Engineer: The target, a universal stress protein from Halobacteria, ends in an arginine, right at the tip of its last strand. We have a 70-residue minibinder for that site.

The target sequence is MDCILVAVDDSPEARNALDYALEQFPDATIRVIHVPEFTSGSFDMDAEATVTEQAEQQAADVLEHARELAAERGRPIETEVVFGHPAKATLAYADDNDIEQIVVGSRGQGGMKRILLGSVAETIMRRADCPVTVVR

The starting binder is MRLRLIEFDDRQVLVAFEPDDDEPPVAIAFPPGRRARRLARAYSRLDSDDEYDTPAEALAALDRLIRRAR

Backbone model:
Amino acid sequence: MDCILVAVDDSPEARNALDYALEQFPDATIRVIHVPEFTSGSFDMDAEATVTEQAEQQAADVLEHARELAAERGRPIETEVVFGHPAKATLAYADDNDIEQIVVGSRGQGGMKRILLGSVAETIMRRADCPVTVVR
Amino acid sequence: MRLRLIEFDDRQVLVAFEPDDDEPPVAIAFPPGRRARRLARAYSRLDSDDEYDTPAEALAALDRLIRRAR
């Protein structure tokens, strides 16, 4: 049985990527990961404890939304929070878990408007040892 | 919708696109190696002018090419 990795954040492209994976791989195991951002760029920095709690809650929310989307399609998924740099963590996860294919959105949070690919998606596409599907 | 195979760096990239759309909705990049060569062979056996009436038909054809590259 093939295992398909979907890396998600809170972007519409990530939702489209998960939709694609669920539709195109009906017999595969779908694993959904989120790599949270712990830098100051995305979060309120009023207090260190508050930033940590917000990051953990955001990751839980992202993965719960993924579970809700899969449930609408009657599909089970496996979800996991993975720590590290988003592209490197996704690539390492794929290598460590014998992932047959990676599916990602073309843009994530902070992606460039004029570029087809965000920097994370481009890095994964250029460096993965398995096929990478990019969904808009 | 049409399928096209392009080379990007050392990767073979299969793209499903609409002629009127500047950005393709789906692209699949294969790392260099046996699967990429099998993908290129399977693609070369298609009519390069293949058009699909629906996105679903195009995605099914894309999936068939990917499975043949295994």
């Amino acid at each position: 049985m093939d295992c398909i990795l979907v890396a998600v954040d809170d972007s519409p492209e990530a939702r489209n990527a998960l939709d694609y994976a669920l539709e195109q791989f009906p017999d595969a195991t779908i694993r959904v990961i989120h790599v949270p951002e712990f830098t100051s760029g995305s979060f309120d920095m009023d207090a260190e404890a508050t930033v940590t709690e917000q990051a953990e809650q955001q990751a839980a929310d992202v993965l719960e939304h993924a579970r809700e989307l899969a449930a609408e399609r009657g599909r089970p998924i496996e979800t996991e929070v993975v720590f590290g740099h988003p592209a490197k963590a996704t690539l390492a996860y794929a290598d460590d878990n014998d992932i047959e294919q990676i599916v990602v959105g073309s843009r994530g949070q902070g992606g460039m408007k004029r570029i087809l690919l965000g920097s994370v998606a481009e890095t994964i596409m250029r460096r993965a040892d398995c096929p990478v599907t990019v969904v808009r | 919708m049409r399928l096209r195979l392009i080379e990007f760096d050392d990767r073979q990239v299969l793209v499903a696109f609409e002629p009127d759309d500047d950005e393709p909705p789906v692209a699949i990049a294969f790392p260099p190696g046996r699967r990429a060569r099998r993908l290129a062979r399977a693609y070369s056996r298609l009519d390069s002018d293949d058009e699909y009436d629906t996105p679903a038909e195009a995605l099914a054809a894309l999936d068939r090419l990917i499975r043949r590259a295994r």

How do they meet?

Analyst: Everything here, structures and binding effects alike, is computed and has yet to be tested experimentally. The binder's third strand pairs with the target's last, backbone to backbone: P25 with that arginine, R136, then A27 with V134 and A29 with V132. Binder D21 and E23 form salt bridges to R136, while binder F8, D9 and R11 gather around R126 on a target helix. Residues numbered 100 or higher belong to the target, and lower ones to the binder unless I say otherwise.

Engineer: What happens with F8Y and F30M?

Analyst: The variant performs about the same in silico, so the start remains the working design. F8 lies against M125 and R126, whereas tyrosine keeps only R126. Methionine at 30 covers P131 as phenylalanine does, suggesting that this nonpolar contact needs no ring. L59 also reaches the target's Y20.

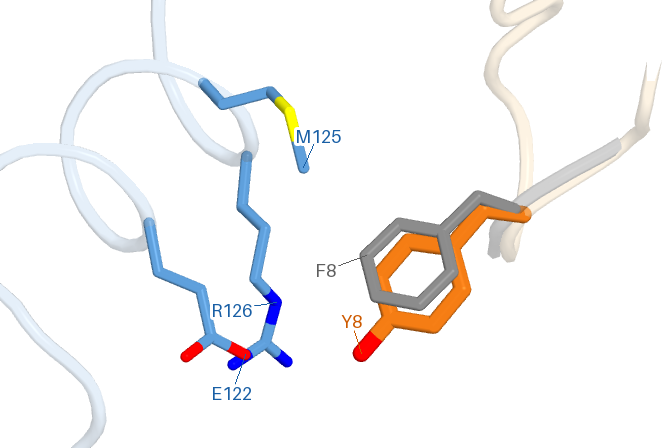
F8Y beside target E122, M125 and R126, with the old side chain in gray, the new one in orange and target residues in blue. Here and below, any dashes link polar atoms that lie close in one sampled model; the text goes by what most predictions agree on, which may be fewer bonds.

Engineer: And L65E?

Analyst: Predicted binding is essentially unchanged, and the mutation is dropped. Position 65, in the second helix, has no lasting contact with the target as either leucine or glutamate.

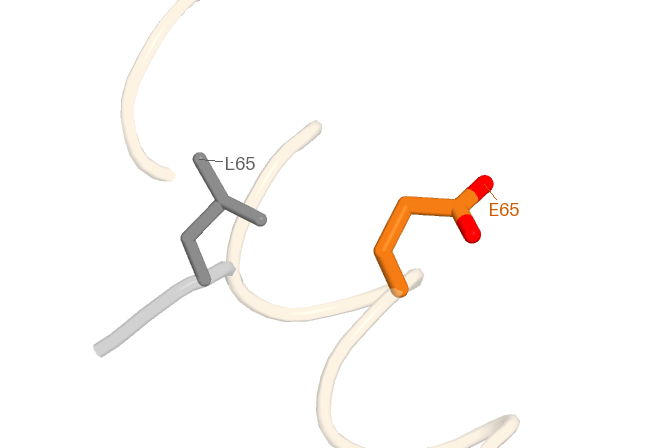
L65E, with the old binder laid onto the new pose and no target residue near enough to draw.

Engineer: What does A27Y do?

Analyst: It is predicted to destabilize the complex, so alanine stays. Tyrosine preserves the backbone hydrogen bond to V134 and adds side-chain contact with it. The contacts don't explain the loss, though a bulky ring may be awkward where the strands pair.

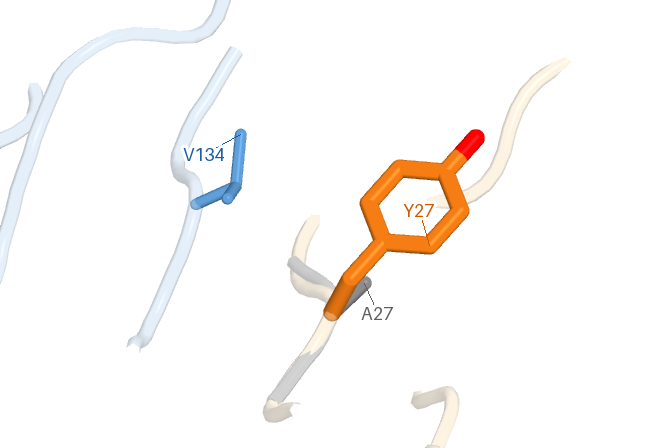
A27Y beside target V134.

Engineer: How about I28Y with A29F?

Analyst: That pair underperforms badly in silico and is discarded. In the working design, I28 rests on T133 and A29 nestles against M125. With both aromatics, no reliable binding arrangement emerges. They may crowd the paired strands, but I can't separate their effects.

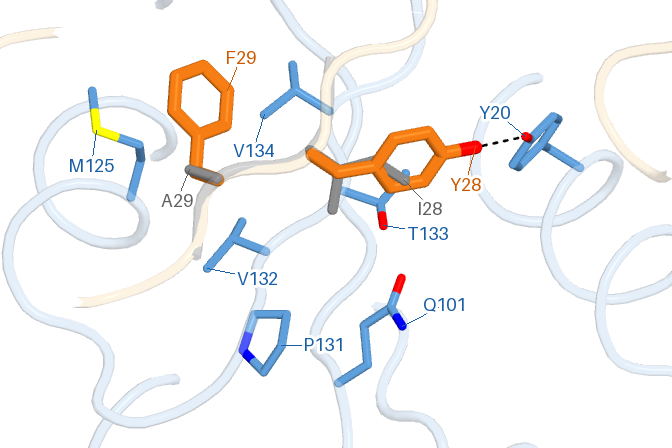
I28Y and A29F among target Y20, Q101, M125 and P131 through V134.

Engineer: What comes of F8Y, D9E and R11M?

Analyst: They leave predicted stability about where it is, and none is kept. Y8 touches M125 and hydrogen-bonds to R126, and E9 preserves the salt bridge from D9 to R126. M11 gives up arginine's hydrogen bonds to the backbone of R126 and A128, but lies against M125 and R126. This patch seems to accept different ways of holding the helix.

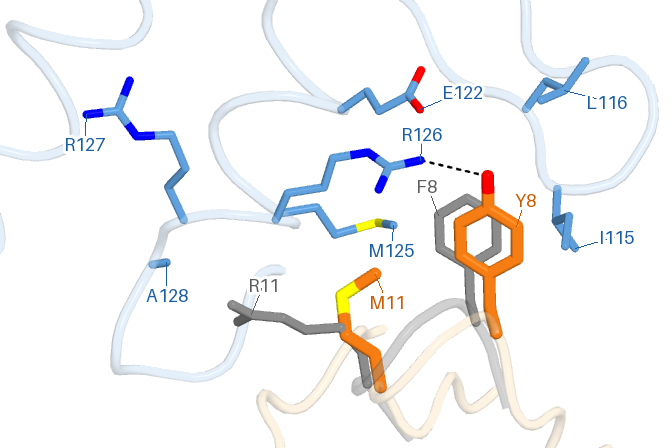
F8Y and R11M near target I115, L116, E122 and M125 through A128.

Engineer: And V26L, A29L and R70K?

Analyst: The variant is predicted to bind far more weakly, so we keep the working design. Originally V26 touches target Y20, A29 touches M125, and R70 forms salt bridges with target D2 and E100. The variant has no dependable placement, leaving the responsible mutation unclear.

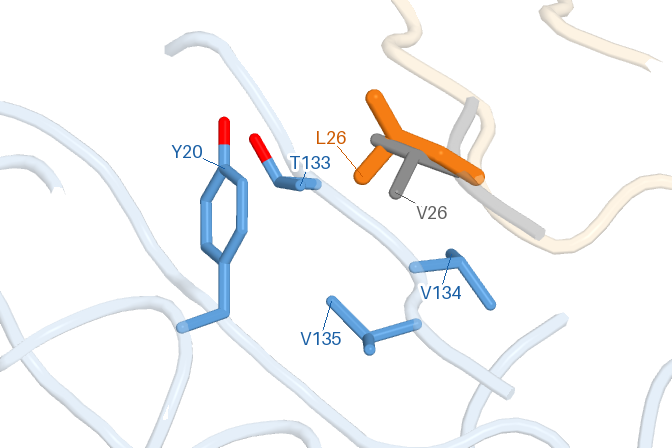
V26L beside target Y20, T133, V134 and V135.

Engineer: What about A29T alone?

Analyst: It is predicted to destabilize the complex severely and is rejected. Alanine sets its methyl against M125 while its backbone bonds to V132; with threonine, the binder finds no convincing position. This isolates position 29, where I infer that a branched, polar side chain fits poorly.

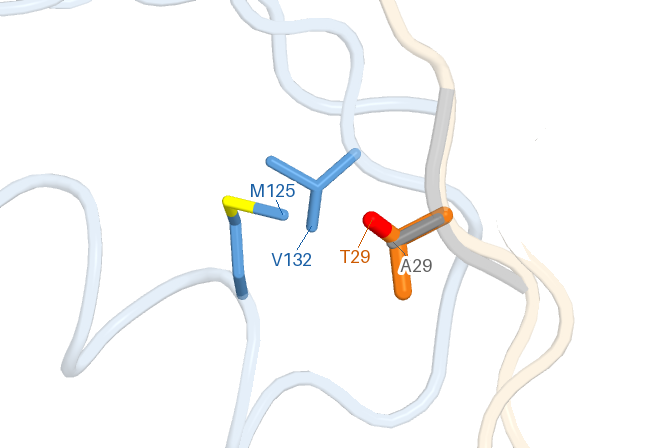
A29T beside target M125 and V132.

Engineer: How do L3I, F30Y and R68E fare?

Analyst: In silico they are level with the working design, which stands. Tyrosine covers P131 as F30 does, so there appears to be room for a hydroxyl. Positions 3 and 68 make no persistent target contact before or after.

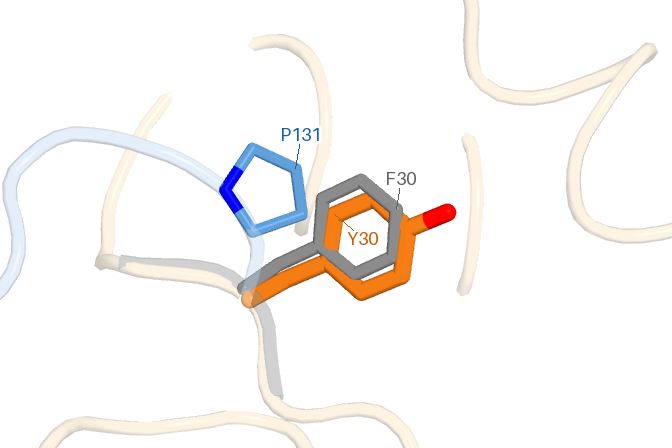
F30Y beside target P131.

Engineer: And P31A with Y43F?

Analyst: Predicted binding is much weaker, and both are dropped. P31, just past the pairing strand, fits against D129, C130 and P131, while Y43 in the first helix has no regular target partner. The variant cannot be placed reliably. Losing proline's rigid ring is a plausible cause, but Y43F could affect the binder's own fold.

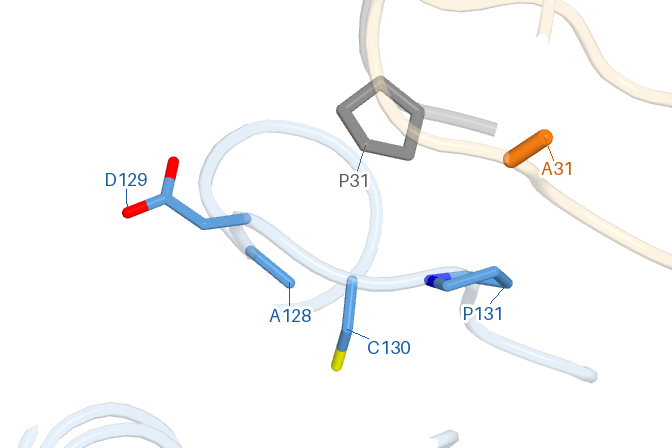
P31A near target A128 through P131, with the variant laid onto the earlier design's pose.

Engineer: What is the effect of F8E and R11Q?

Analyst: The variant underperforms in silico and isn't adopted. E8 leaves M125 and R126 for M112, and Q11 loses arginine's hold on R126 and A128 without finding a replacement. Despite the positive charge of R126, this patch may prefer a nonpolar surface to another acid.

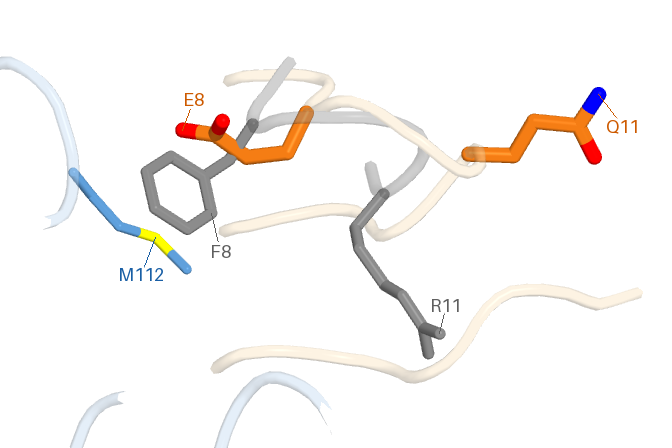
F8E and R11Q with target M112, the old binder laid onto the new pose.

Engineer: What about P25S and L39V?

Analyst: Together they are predicted to stabilize the complex, and this becomes the working design. S25 retains proline's backbone pairing with R136, position 39 in the first helix stays out of contact, and F8 gains contact with E122. Serine has the backbone NH that proline lacks and may suit a strand better, though neither mutation is tested alone.

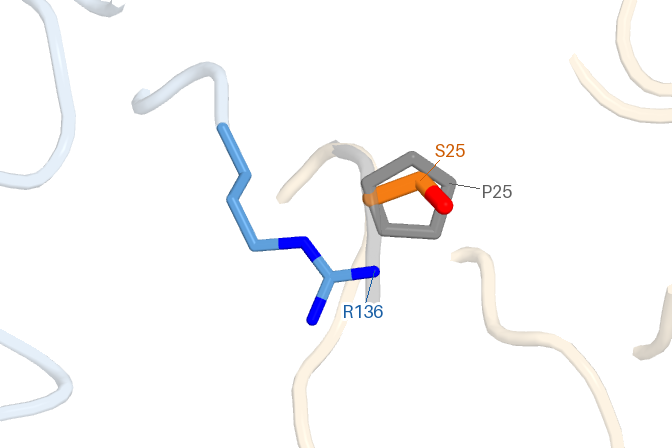
P25S beside target R136.

Engineer: And D22P, F30Y and S44A on top of that?

Analyst: This variant outperforms the working design in silico, so all three carry forward. Y30 still covers P131, and neither 22 nor 44 engages the target steadily. Binder E23 regains a salt bridge to R107 that the starting design also has. Proline might stiffen the loop beside it, and alanine favors a helix, but the credit belongs to the set.

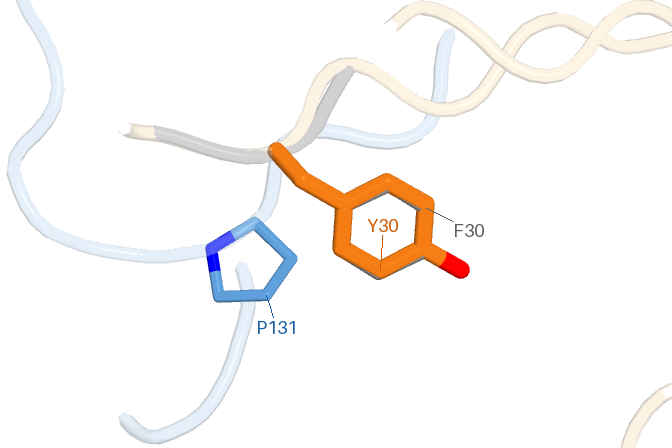
F30Y against target P131.

Engineer: What do S25D and A29W do?

Analyst: They are predicted to weaken binding and are left behind. Both keep their backbone bonds, D25 adds a salt bridge to R136, and W29 reaches I115 as well as M125. A56 also meets the target's E23. However, F8 loses R126 and the binder's E23 loses R107, so the new contacts may come with an unfavorable shift.

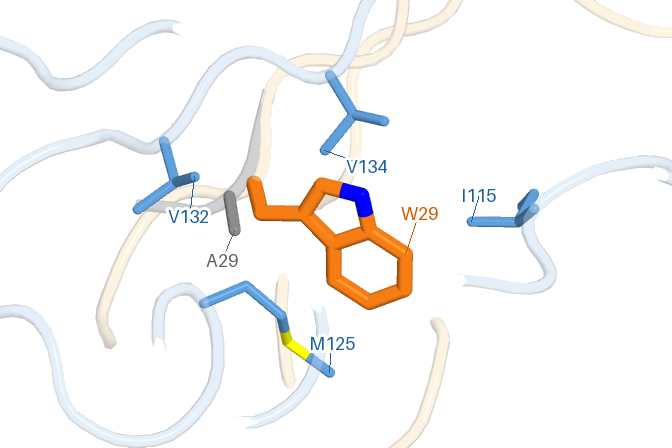
A29W among target I115, M125, V132 and V134.

Engineer: And L3I by itself?

Analyst: It makes no appreciable difference in silico, so leucine stays. Neither isomer at this first-strand position makes sustained contact with the target.

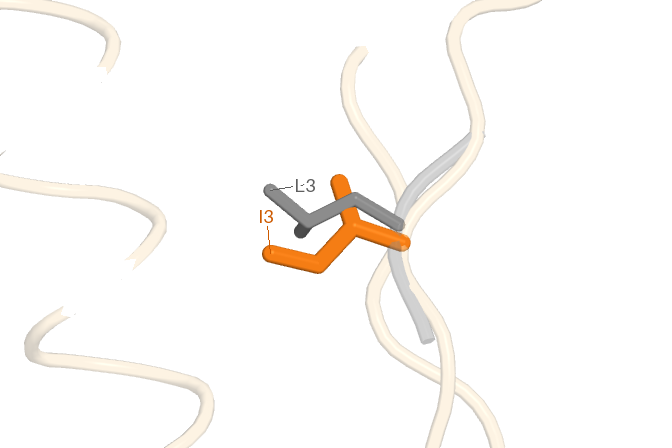
L3I, with no target residue near enough to draw.

Engineer: How about E23D, A27E and I28M?

Analyst: A large destabilization is predicted, and the working design is retained. Binder E23 bridges R107 and R136, touches L116 and hydrogen-bonds through its backbone to R136. The shorter aspartate keeps only its side-chain interactions with R136. E27 still pairs with V134, but M28 merely grazes T133 and its surroundings, where isoleucine sits firmly. Lost reach and looser packing could both contribute.

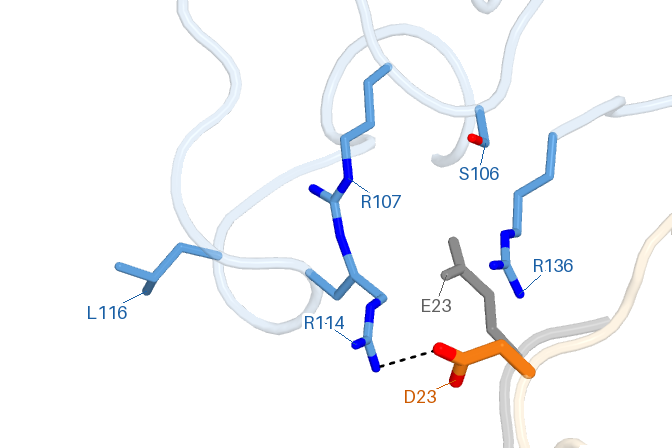
E23D among target S106, R107, R114, L116 and R136.

Engineer: What happens with F8E, I28N and A29I?

Analyst: The combination underperforms in silico and is set aside. E8 again leaves R126 for M112, N28 trades packing against T133 for a hydrogen bond, and I29 keeps alanine's partners. V26 gains V135 and A56 gains target E23, while binder E23 loses R107. Isoleucine can evidently be modelled at 29, but its share of the loss is unknown.

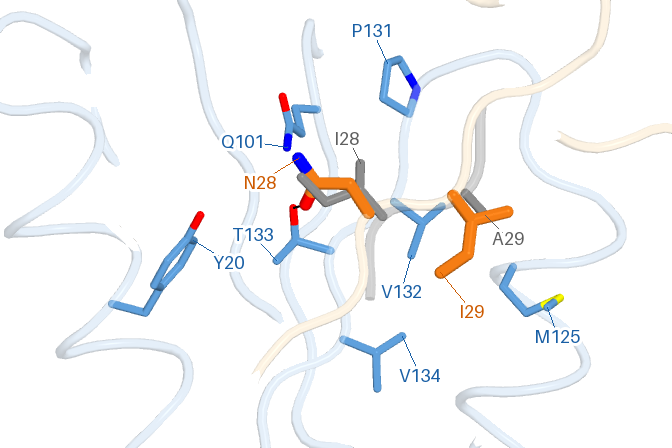
I28N and A29I among target Y20, Q101, M125 and P131 through V134.

Engineer: And F8Y, R11I and A29V?

Analyst: This variant is predicted to bind much more weakly, so nothing changes. Y8 loses hold of R126, and I11 only brushes M125, without arginine's hydrogen bonds to the backbone of M125, R126 and A128. V29 keeps alanine's contacts, and A56 meets target E23. Releasing the helix at both 8 and 11 may be the cost, although valine could contribute.

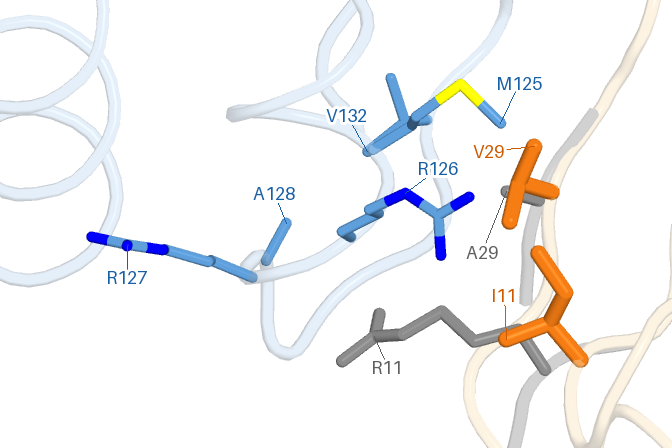
R11I and A29V near target M125 through A128 and V132.

Engineer: What does A16L do?

Analyst: It is predicted to tighten binding and joins the working design. Neither alanine nor leucine at this second-strand position contacts the target steadily, but P55 replaces L59 against target Y20. The effect looks indirect, perhaps through internal packing that adjusts the binder's second helix.

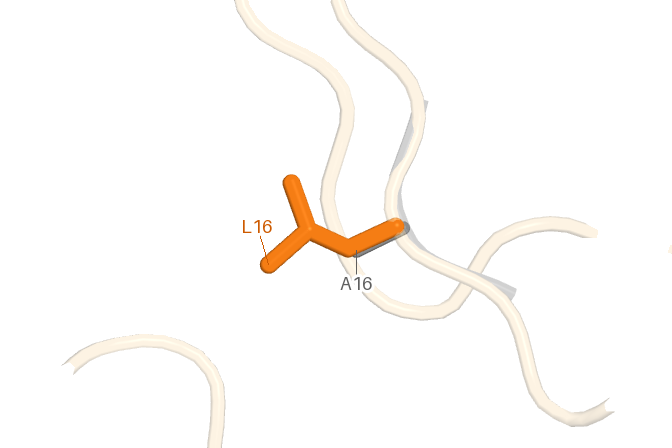
A16L, with no target residue close enough to show.

Engineer: Which design comes out best overall?

Analyst: That one, carrying A16L, D22P, P25S, F30Y, L39V and S44A. It far outperforms the start in silico, and its interface is modelled with confidence.

Its sequence is MRLRLIEFDDRQVLVLFEPDDPEPSVAIAYPPGRRARRVARAYARLDSDDEYDTPAEALAALDRLIRRAR

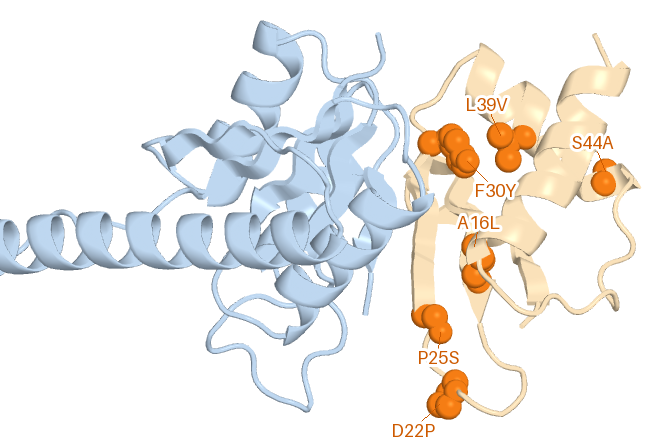
The final complex, with the target pale blue, the binder pale orange and side chains that differ from the start as orange spheres.

Engineer: So what does this target want from a binder?

Analyst: The predictions favor a strand that pairs with V132, V134 and R136, with serine at 25 and alanine at 27 and 29. Nonpolar side chains accompany it: V26 and P55 on target Y20, I28 on T133, a ring or methionine at 30 on P131, and P31 against the adjoining loop.

They also favor acids at 21 and 23 for R136, with glutamate's reach at 23, an acid at 9 for R126, and R35 opposite E100. Around M125 and R126, the preference is an aromatic at 8 and a long side chain at 11, arginine or possibly methionine. Positions outside the interface count too, as leucine at 16 shows.

They argue against tyrosine at 27, glutamate at 8, and releasing the target helix at both 8 and 11. Most consistently, they argue against enlarging A29, since every variant that does so underperforms in silico, although only threonine is tested alone.